The target is UreE from Parasynechococcus marenigrum, a urease accessory protein from a family that helps deliver nickel to urease. The site is a surface made mostly of strands, rich in arginine and bordered by a helix.

Target sequence: MTQAVLVLDQRLAARADQADLLLPLTADERSVVRGRRRTDCGREVLLQLPRDGALQPGDQLSDAAGTARVEVTAATEALLRVRATSALALMQAAYHLGNRHVALELHEQDLYLLEDAVLATMLESRGLQLSRCQRPFRPEGGAYAGHQHG

The binder is a 120-residue nanobody that starts as: EVQLVESGGGVVQPGRSLRLSCAASGFTLSDYLMHWVRQAPGKGLEWIGNIDDLGDTAYNPSLKSLVTISRDDSTNTLYLQMNSLRAEDTAIYYCARSEIWTTSPKYDYWGKGTLVTVSS

Predicted structure:
Amino acid sequence: MTQAVLVLDQRLAARADQADLLLPLTADERSVVRGRRRTDCGREVLLQLPRDGALQPGDQLSDAAGTARVEVTAATEALLRVRATSALALMQAAYHLGNRHVALELHEQDLYLLEDAVLATMLESRGLQLSRCQRPFRPEGGAYAGHQHG
Amino acid sequence: EVQLVESGGGVVQPGRSLRLSCAASGFTLSDYLMHWVRQAPGKGLEWIGNIDDLGDTAYNPSLKSLVTISRDDSTNTLYLQMNSLRAEDTAIYYCARSEIWTTSPKYDYWGKGTLVTVSS
Repeated sequence: MTQAVLVLDQRLAARADQADLLLPLTADERSVVRGRRRTDCGREVLLQLPRDGALQPGDQLSDAAGTARVEVTAATEALLRVRATSALALMQAAYHLGNRHVALELHEQDLYLLEDAVLATMLESRGLQLSRCQRPFRPEGGAYAGHQHG
Repeated sequence: EVQLVESGGGVVQPGRSLRLSCAASGFTLSDYLMHWVRQAPGKGLEWIGNIDDLGDTAYNPSLKSLVTISRDDSTNTLYLQMNSLRAEDTAIYYCARSEIWTTSPKYDYWGKGTLVTVSS
């Protein structure tokens, strides 16, 4: 017997320290506030939230009756971690990947992108150092956020 | 000389938790990608997960909810926490080292392993 689908249609203004359920969402999933999702314990939920912007890790949601408090977390994703021998080389890599519309998380000495075998091969052929990892993905939102919003 | 020495194995009842240790010498753990790998009787090697220089972990998806890898840089010791142990978790558990900056890592040093037996 399947559980009834938990319909999440409320964004809660006041945060509580404890939530009843955790909802890990990828970066792409956080930008889409309607649709079916799955909690960390395997329960299916249906997002039906107002289109008031993307969800952020830490946001808390509920059903209309307030029977469950659900906290959005950043899901781990399979990523490539990229390093270069110089800051200029890393900036050049970020520029070229950005031109290809690749979502990037940027740091002072490395960057992250979603796992992609073609991009991995290309980046290695250009002399960049790569490592495969699994972690929360928080890509730079400036260019894509502006593009998506106009 | 690079050495990896596992400890903490033994006989444990189903449903219990166990923490394994891997003491490293001759190198700094946080300079490498450190792995836990296990081999059940009559089976091949099974990768459990790893931890990188930044402390970020990656896990075999089938084991992710059951295990946690951590590291103590002050003691140069790698840990594997295993919860809700079952008979199928009976295996020799190894820690292994690899270079970080490759998409095809190879284990260059292994420990001798520590036996975990899950039995009532």

Numbering runs sequentially along each chain, without an antibody scheme, and every edit is to the binder. Its CDR2 loop faces target R81, Q134 and R135, while CDR3 lies along target Q129 to R132. All structures and binding effects here are computed, and none has been tested by experiment. Each candidate is made from, and compared with, the best design so far, called the baseline.

## Candidate 1: A58S

In which direction does A58S shift affinity for the target?

Prediction: Neither; affinity is likely about unchanged. In CDR2, A58 rests against target Q134, and serine's hydroxyl instead hydrogen-bonds to that residue's backbone. Elsewhere, binder D53 gains a salt bridge to target R83, and binder T103 trades a hydrogen bond with target E124 for one with R132. The changes may offset each other, and the baseline stays.

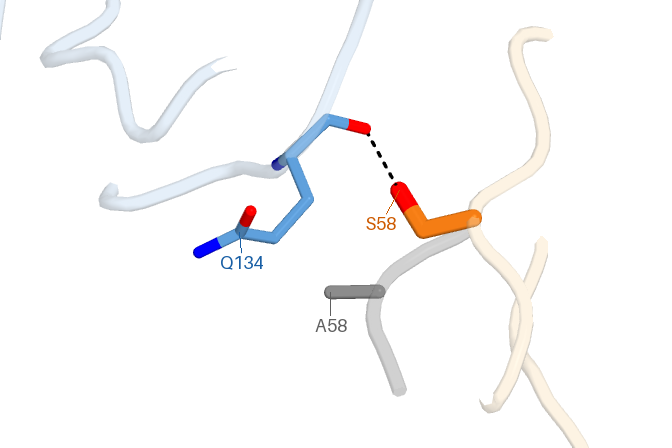
A58S beside target Q134, with the old side chain gray, the new one orange and the target's residues blue. Throughout, dashed lines are the polar contacts of just the one model drawn; the text follows the consensus of the predictions, so the two can differ.

## Candidate 2: D53E+I100Q

Would you expect D53E+I100Q to help this binder engage the target?

Prediction: No, it should greatly hinder engagement. In the baseline, D53 forms a salt bridge with target R81, and the backbone of I100 bonds to target S131. The variant cannot be placed reliably on the target, and the effects of the longer acid and the polar glutamine cannot be separated.

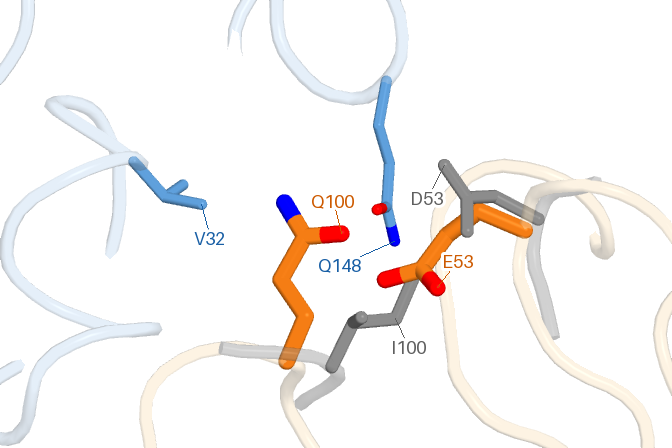
D53E+I100Q with target V32 and Q148, the old binder laid onto the new pose.

## Candidate 3: D56R

Is D56R deleterious to binding?

Prediction: Yes, it is expected to be strongly deleterious. D56 in CDR2 pairs with target R135, and with arginine there the model finds no dependable pose. Replacing an attraction with repulsion between positive charges is a plausible cause.

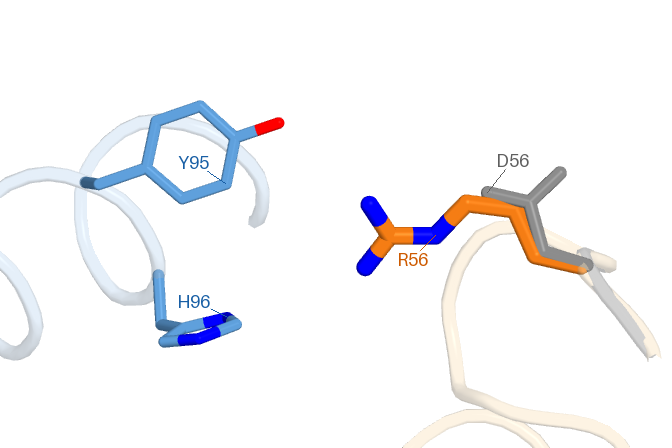
D56R with target Y95 and H96, the old binder superposed on the new pose.

## Candidate 4: T102L

Is it correct to say that T102L outperforms the baseline?

Prediction: No; its modelled binding is far poorer. T102 in CDR3 makes a backbone-to-backbone hydrogen bond with target L130, whereas the variant has no trustworthy placement. Leucine has the same backbone groups, so that contact alone does not explain the loss. Threonine may help shape the loop.

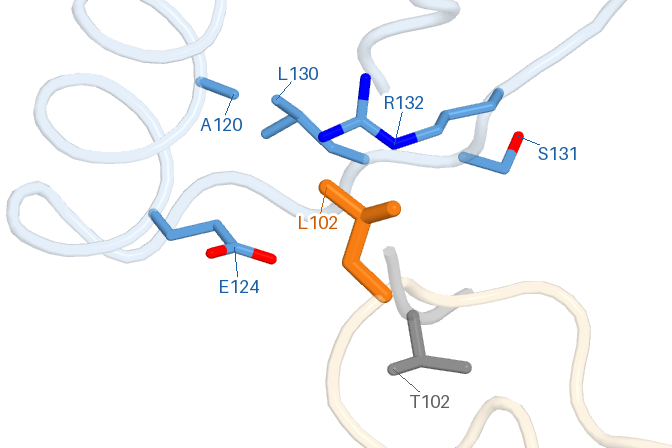
T102L with target A120, E124, L130, S131 and R132.

## Candidate 5: T102L+T103E

Which way does T102L+T103E move affinity?

Prediction: Downward; affinity likely drops sharply. Next to the T102 backbone bond, binder T103 hydrogen-bonds to target E124 and lies against L130 and R132. With both edits, the pose becomes uncertain. T102L is already damaging alone, so we learn only that glutamate does not rescue it.

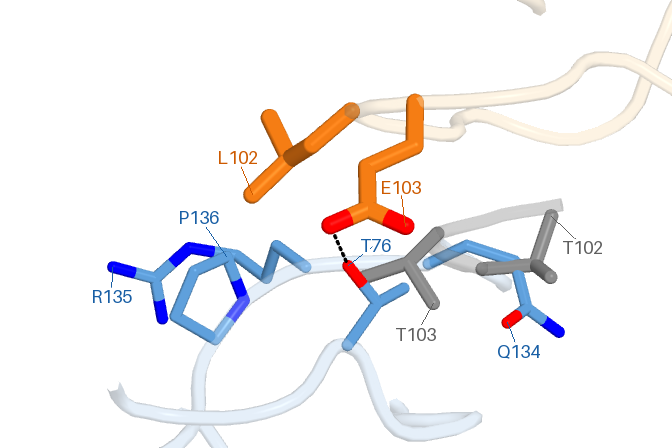
T102L+T103E with target T76, Q134, R135 and P136, the old binder overlaid on the new pose.

## Candidate 6: W101Q

Should W101Q help the binder engage the target?

Prediction: No, it should hinder engagement severely. W101 in CDR3 spreads across target R81, R83, Q129, L130 and S131. The glutamine variant settles into no convincing pose, perhaps because a flexible amide cannot replace that broad, flat ring.

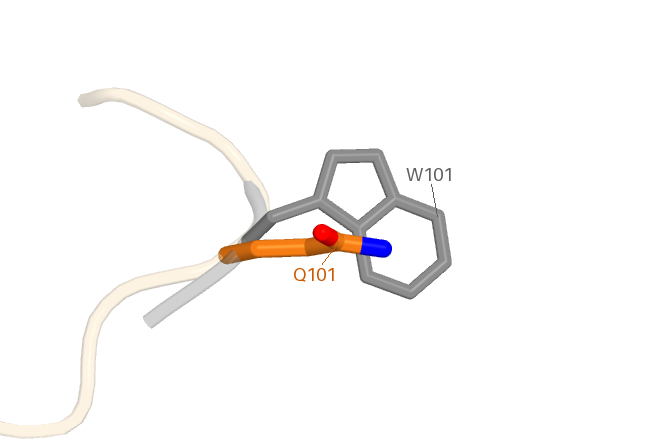
W101Q, the old binder laid onto the new pose, with no target residue near enough to draw.

## Candidate 7: D56F+T103L

Does D56F+T103L harm binding?

Prediction: No; it is expected to be highly advantageous. F56 lies against target R135 in place of the salt bridge. L103 gives up the hydrogen bond to target E124, keeps the contacts with L130 and R132, and adds S131. Aromatic rings sit well on arginine, and leucine offers more nonpolar surface, so better packing may explain the gain. Neither edit can take the credit alone, and both enter the baseline.

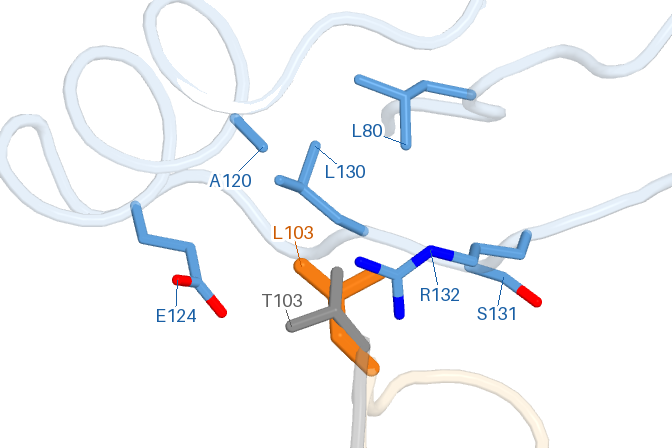
T103L among target L80, A120, E124, L130, S131 and R132.

## Candidate 8: W101D

Can we say that W101D outperforms this baseline?

Prediction: No; it is computed to underperform badly. Aspartate might seem suited to target R81 and R83, which the tryptophan touches, yet no reliable complex emerges. Opposite charge apparently cannot make up for the lost ring.

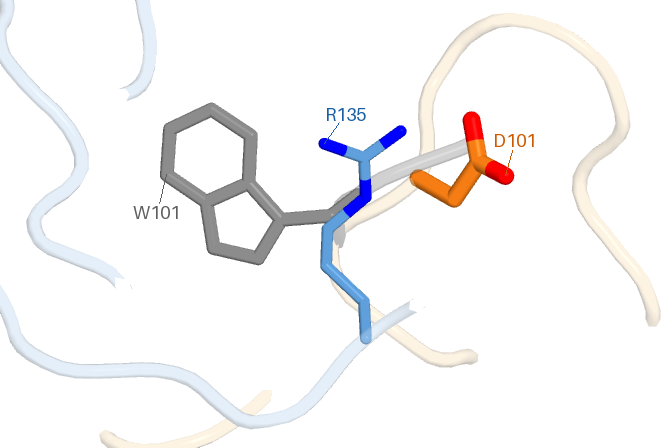
W101D with target R135, the old binder superposed on the new pose.

## Candidate 9: W101L

In which direction does W101L shift affinity?

Prediction: Downward; affinity likely falls a long way. Tryptophan spans the target strands carrying R81 and L130, while the leucine variant cannot be positioned with confidence. Nonpolar character alone seems insufficient, which points to size and shape.

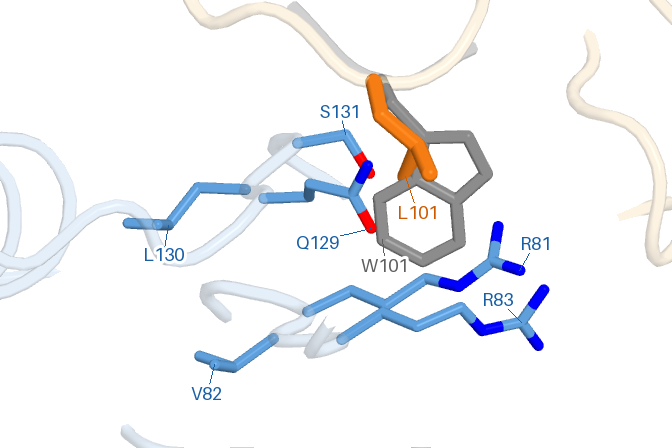
W101L with target R81, V82, R83, Q129, L130 and S131.

## Candidate 10: I100H

Would you expect I100H to improve engagement?

Prediction: No, modelled engagement seems unaffected. The I100 backbone bond to target S131 disappears, and histidine makes no lasting contact. Binder W101 also loses touch with target R81 and L130. In possible compensation, binder L33, N50 and F56 pick up target S131, R132 and Y112, respectively. The baseline keeps isoleucine.

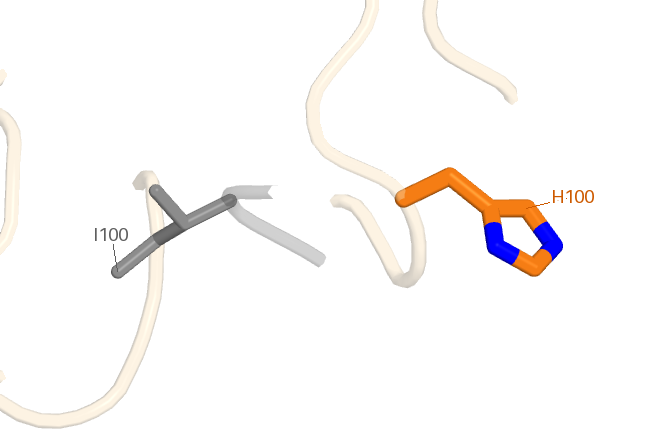
I100H, the old binder overlaid on the new pose, with no target residue close enough to show.

## Candidate 11: A58S

Is A58S deleterious on the present baseline?

Prediction: No; it should be slightly advantageous. Serine preserves alanine's packing against target Q134 and adds a hydrogen bond to its backbone. In candidate 1 the bond replaced the packing, which may be why the same edit was neutral there. A58S is carried forward.

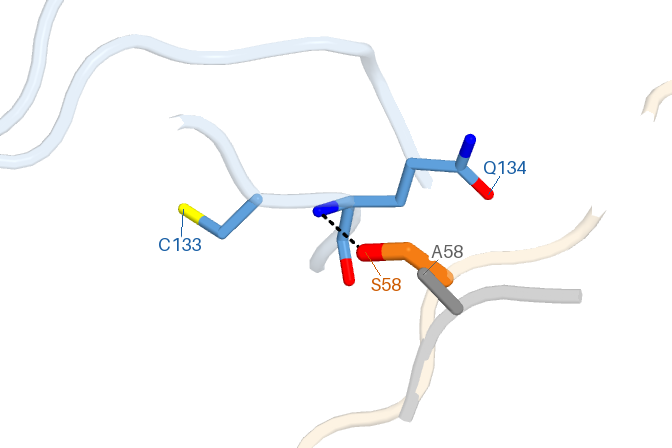
A58S beside target C133 and Q134.

## Candidate 12: D52A

Is it fair to say that D52A outperforms the baseline?

Prediction: No; predicted binding is much worse. D52 in CDR2, initially paired with target R81, now only grazes R81 and C133, and alanine makes no persistent contact. So small a change in contacts does not explain the loss. Aspartate may support the loop or complement the site's positive charge.

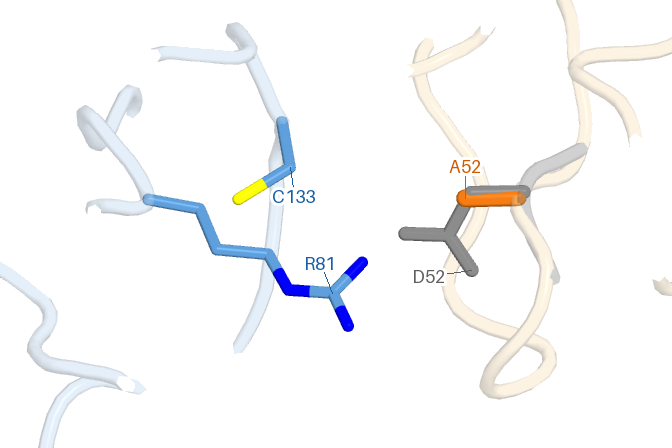
D52A with target R81 and C133.

## Candidate 13: F56N+S58A

Which way does F56N+S58A move affinity?

Prediction: Neither way; affinity likely stays about level. N56 replaces ring packing with hydrogen bonds to target Y112 and R135, and touches C133. A58 loses serine's bond but nestles against target C133 and Q134, while binder T57 gains a backbone bond to Q134. The new contacts may balance the lost ones, and neither edit is kept.

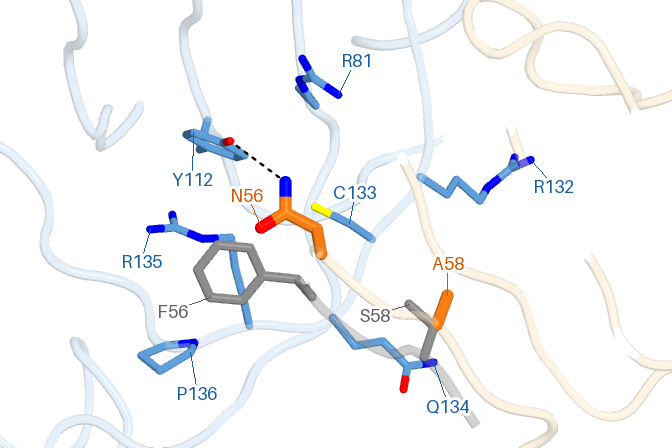
F56N+S58A with target R81, Y112 and R132 through P136.

## Candidate 14: F56W

Would you expect F56W to help the binder engage?

Prediction: Yes, it should help. Phenylalanine lies against target R135, and tryptophan holds that contact while reaching P136. Proline rings pack well on aromatic faces, so the wider coverage probably accounts for the gain. W56 joins the baseline.

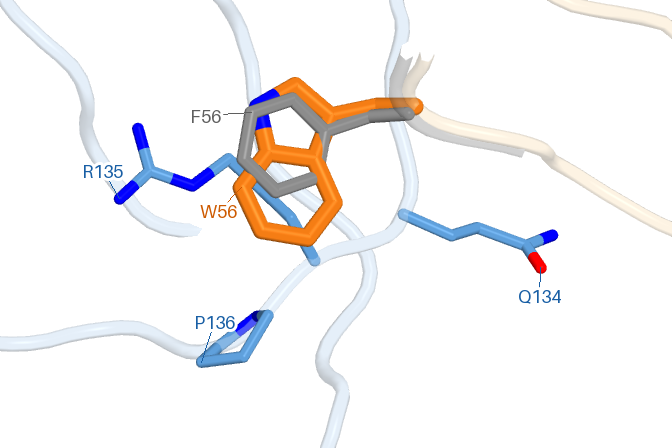
F56W beside target Q134, R135 and P136.

## Candidate 15: L103Y

Is L103Y deleterious to binding?

Prediction: No, it is expected to be neutral. Leucine contacts target E124, L130, S131 and R132. Tyrosine retains R132 but otherwise turns to target L80, E115, A117 and A120, hydrogen-bonding to E115. This looks like an even exchange, and leucine stays.

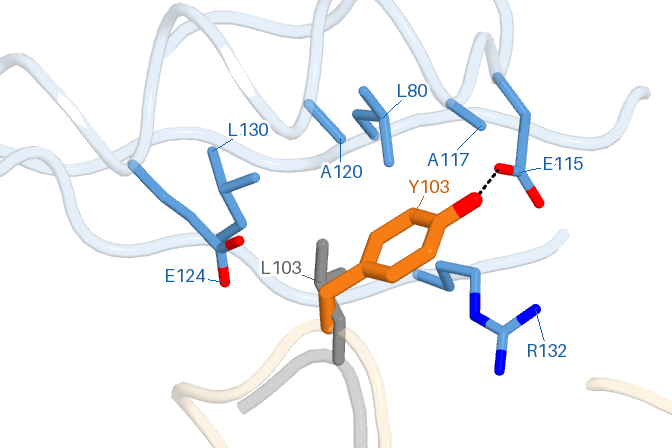
L103Y among target L80, E115, A117, A120, E124, L130 and R132.

## Candidate 16: W101Y

Does the W101Y variant outperform the baseline?

Prediction: No; it falls far short in modelled binding. Tyrosine hydrogen-bonds to target R81 and R83 but loses tryptophan's packing against R81 and S131. Binder I100 also loses its bond to target S131, although binder D52 gains a salt bridge to target R135. The added polar contacts seem a poor substitute for the larger ring.

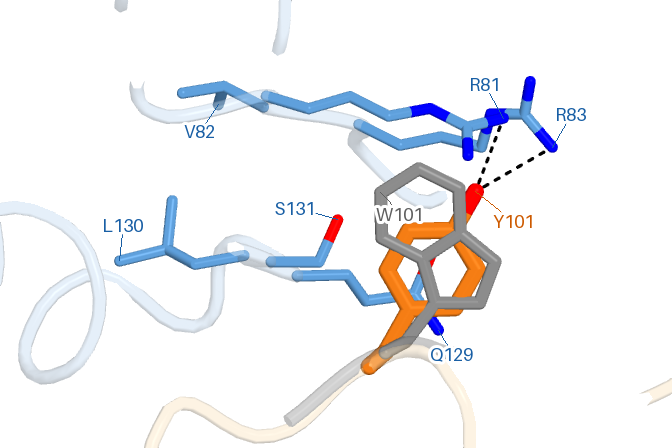
W101Y with target R81 through R83 and Q129 through S131.

## Candidate 17: I100Y

In which direction does I100Y shift affinity?

Prediction: Downward; affinity likely drops steeply. Tyrosine keeps the backbone bond to target S131 and adds packing and a hydrogen bond with R81, while binder W101 gains target V82. These contacts do not explain the result, a reminder that a busier interface need not be a better one.

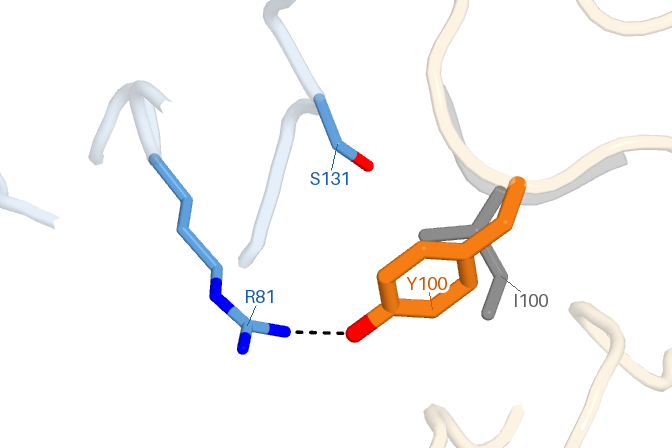
I100Y beside target R81 and S131.

## Candidate 18: S58L+W101V

Should S58L+W101V help engagement?

Prediction: No, it should greatly hinder it. L58 touches target Q134 without serine's hydrogen bond, and V101 no longer reaches target R81 or S131. Binder L54, Y59 and I100 lose contacts too, though binder L103 gains a backbone bond to target L130. The other edits at 101 make valine the suspect, but its share is not isolated.

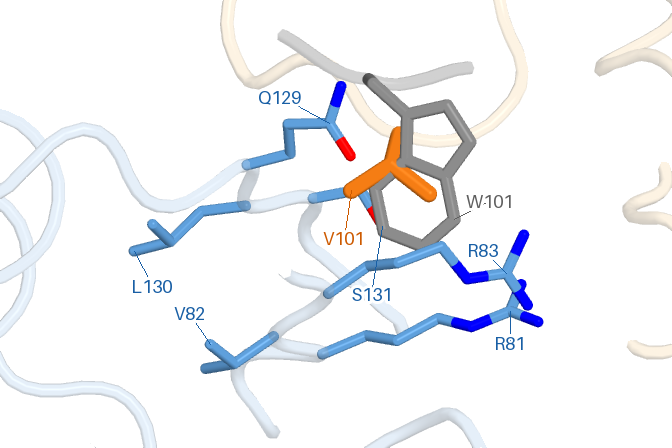
W101V with target R81, V82, R83, Q129, L130 and S131.

## Candidate 19: M34T+L54E

Is M34T+L54E deleterious to binding?

Prediction: Yes, it is expected to be deleterious. Position 34 in CDR1 has no stable contact with the target before or after. E54 keeps leucine's packing against target R81 and adds a salt bridge to it and a hydrogen bond to Y112, but sits near target D110. Repulsion between these acids could be responsible, as could a change within the nanobody from M34T. Neither edit is kept.

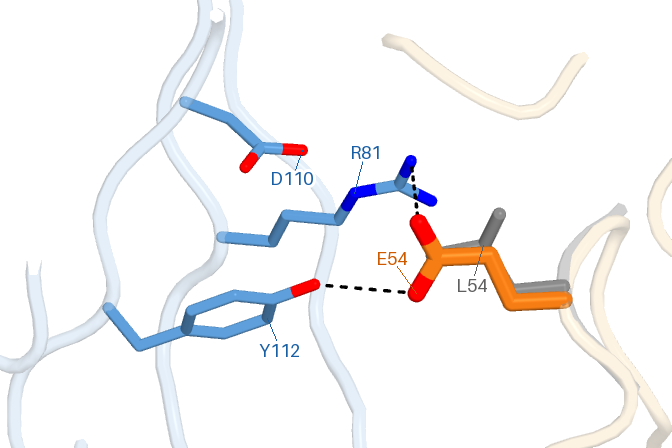
L54E with target R81, D110 and Y112.

## What this target wants

The best design overall is candidate 14, which carries D56W+A58S+T103L relative to the start. It is predicted to bind far better than the starting design, with a confidently modelled interface.

Its sequence: EVQLVESGGGVVQPGRSLRLSCAASGFTLSDYLMHWVRQAPGKGLEWIGNIDDLGWTSYNPSLKSLVTISRDDSTNTLYLQMNSLRAEDTAIYYCARSEIWTLSPKYDYWGKGTLVTVSS

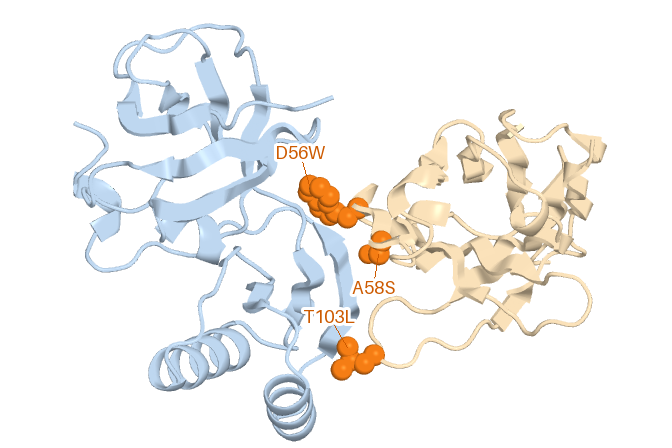
The whole final complex, with the target pale blue, the binder pale orange and side chains that differ from the start as orange spheres.

In CDR3, the predictions favor tryptophan at 101, lying across target R81, R83 and Q129 to S131. Around it, binder I100, T102 and L103 make backbone hydrogen bonds to target S131, L130 and R132. Threonine is preferred to leucine at 102, histidine is tolerated at 100, and a bulky leucine or tyrosine serves about equally at 103.

In CDR2, they favor a large aromatic at 56 against target R135 and P136, although asparagine paired with S58A keeps pace with the phenylalanine design. Serine at 58 adds a slight, context-dependent benefit at target Q134. Binder D52 is worth keeping despite its faint contacts, and D53 and L54 remain against target R81, though neither is edited alone.

The predictions argue against arginine at 56, tyrosine at 100 and, less certainly, an acid at 54 near target D110. Most consistently, they disfavor replacing binder W101, whether with a polar, acidic, aliphatic or smaller aromatic side chain.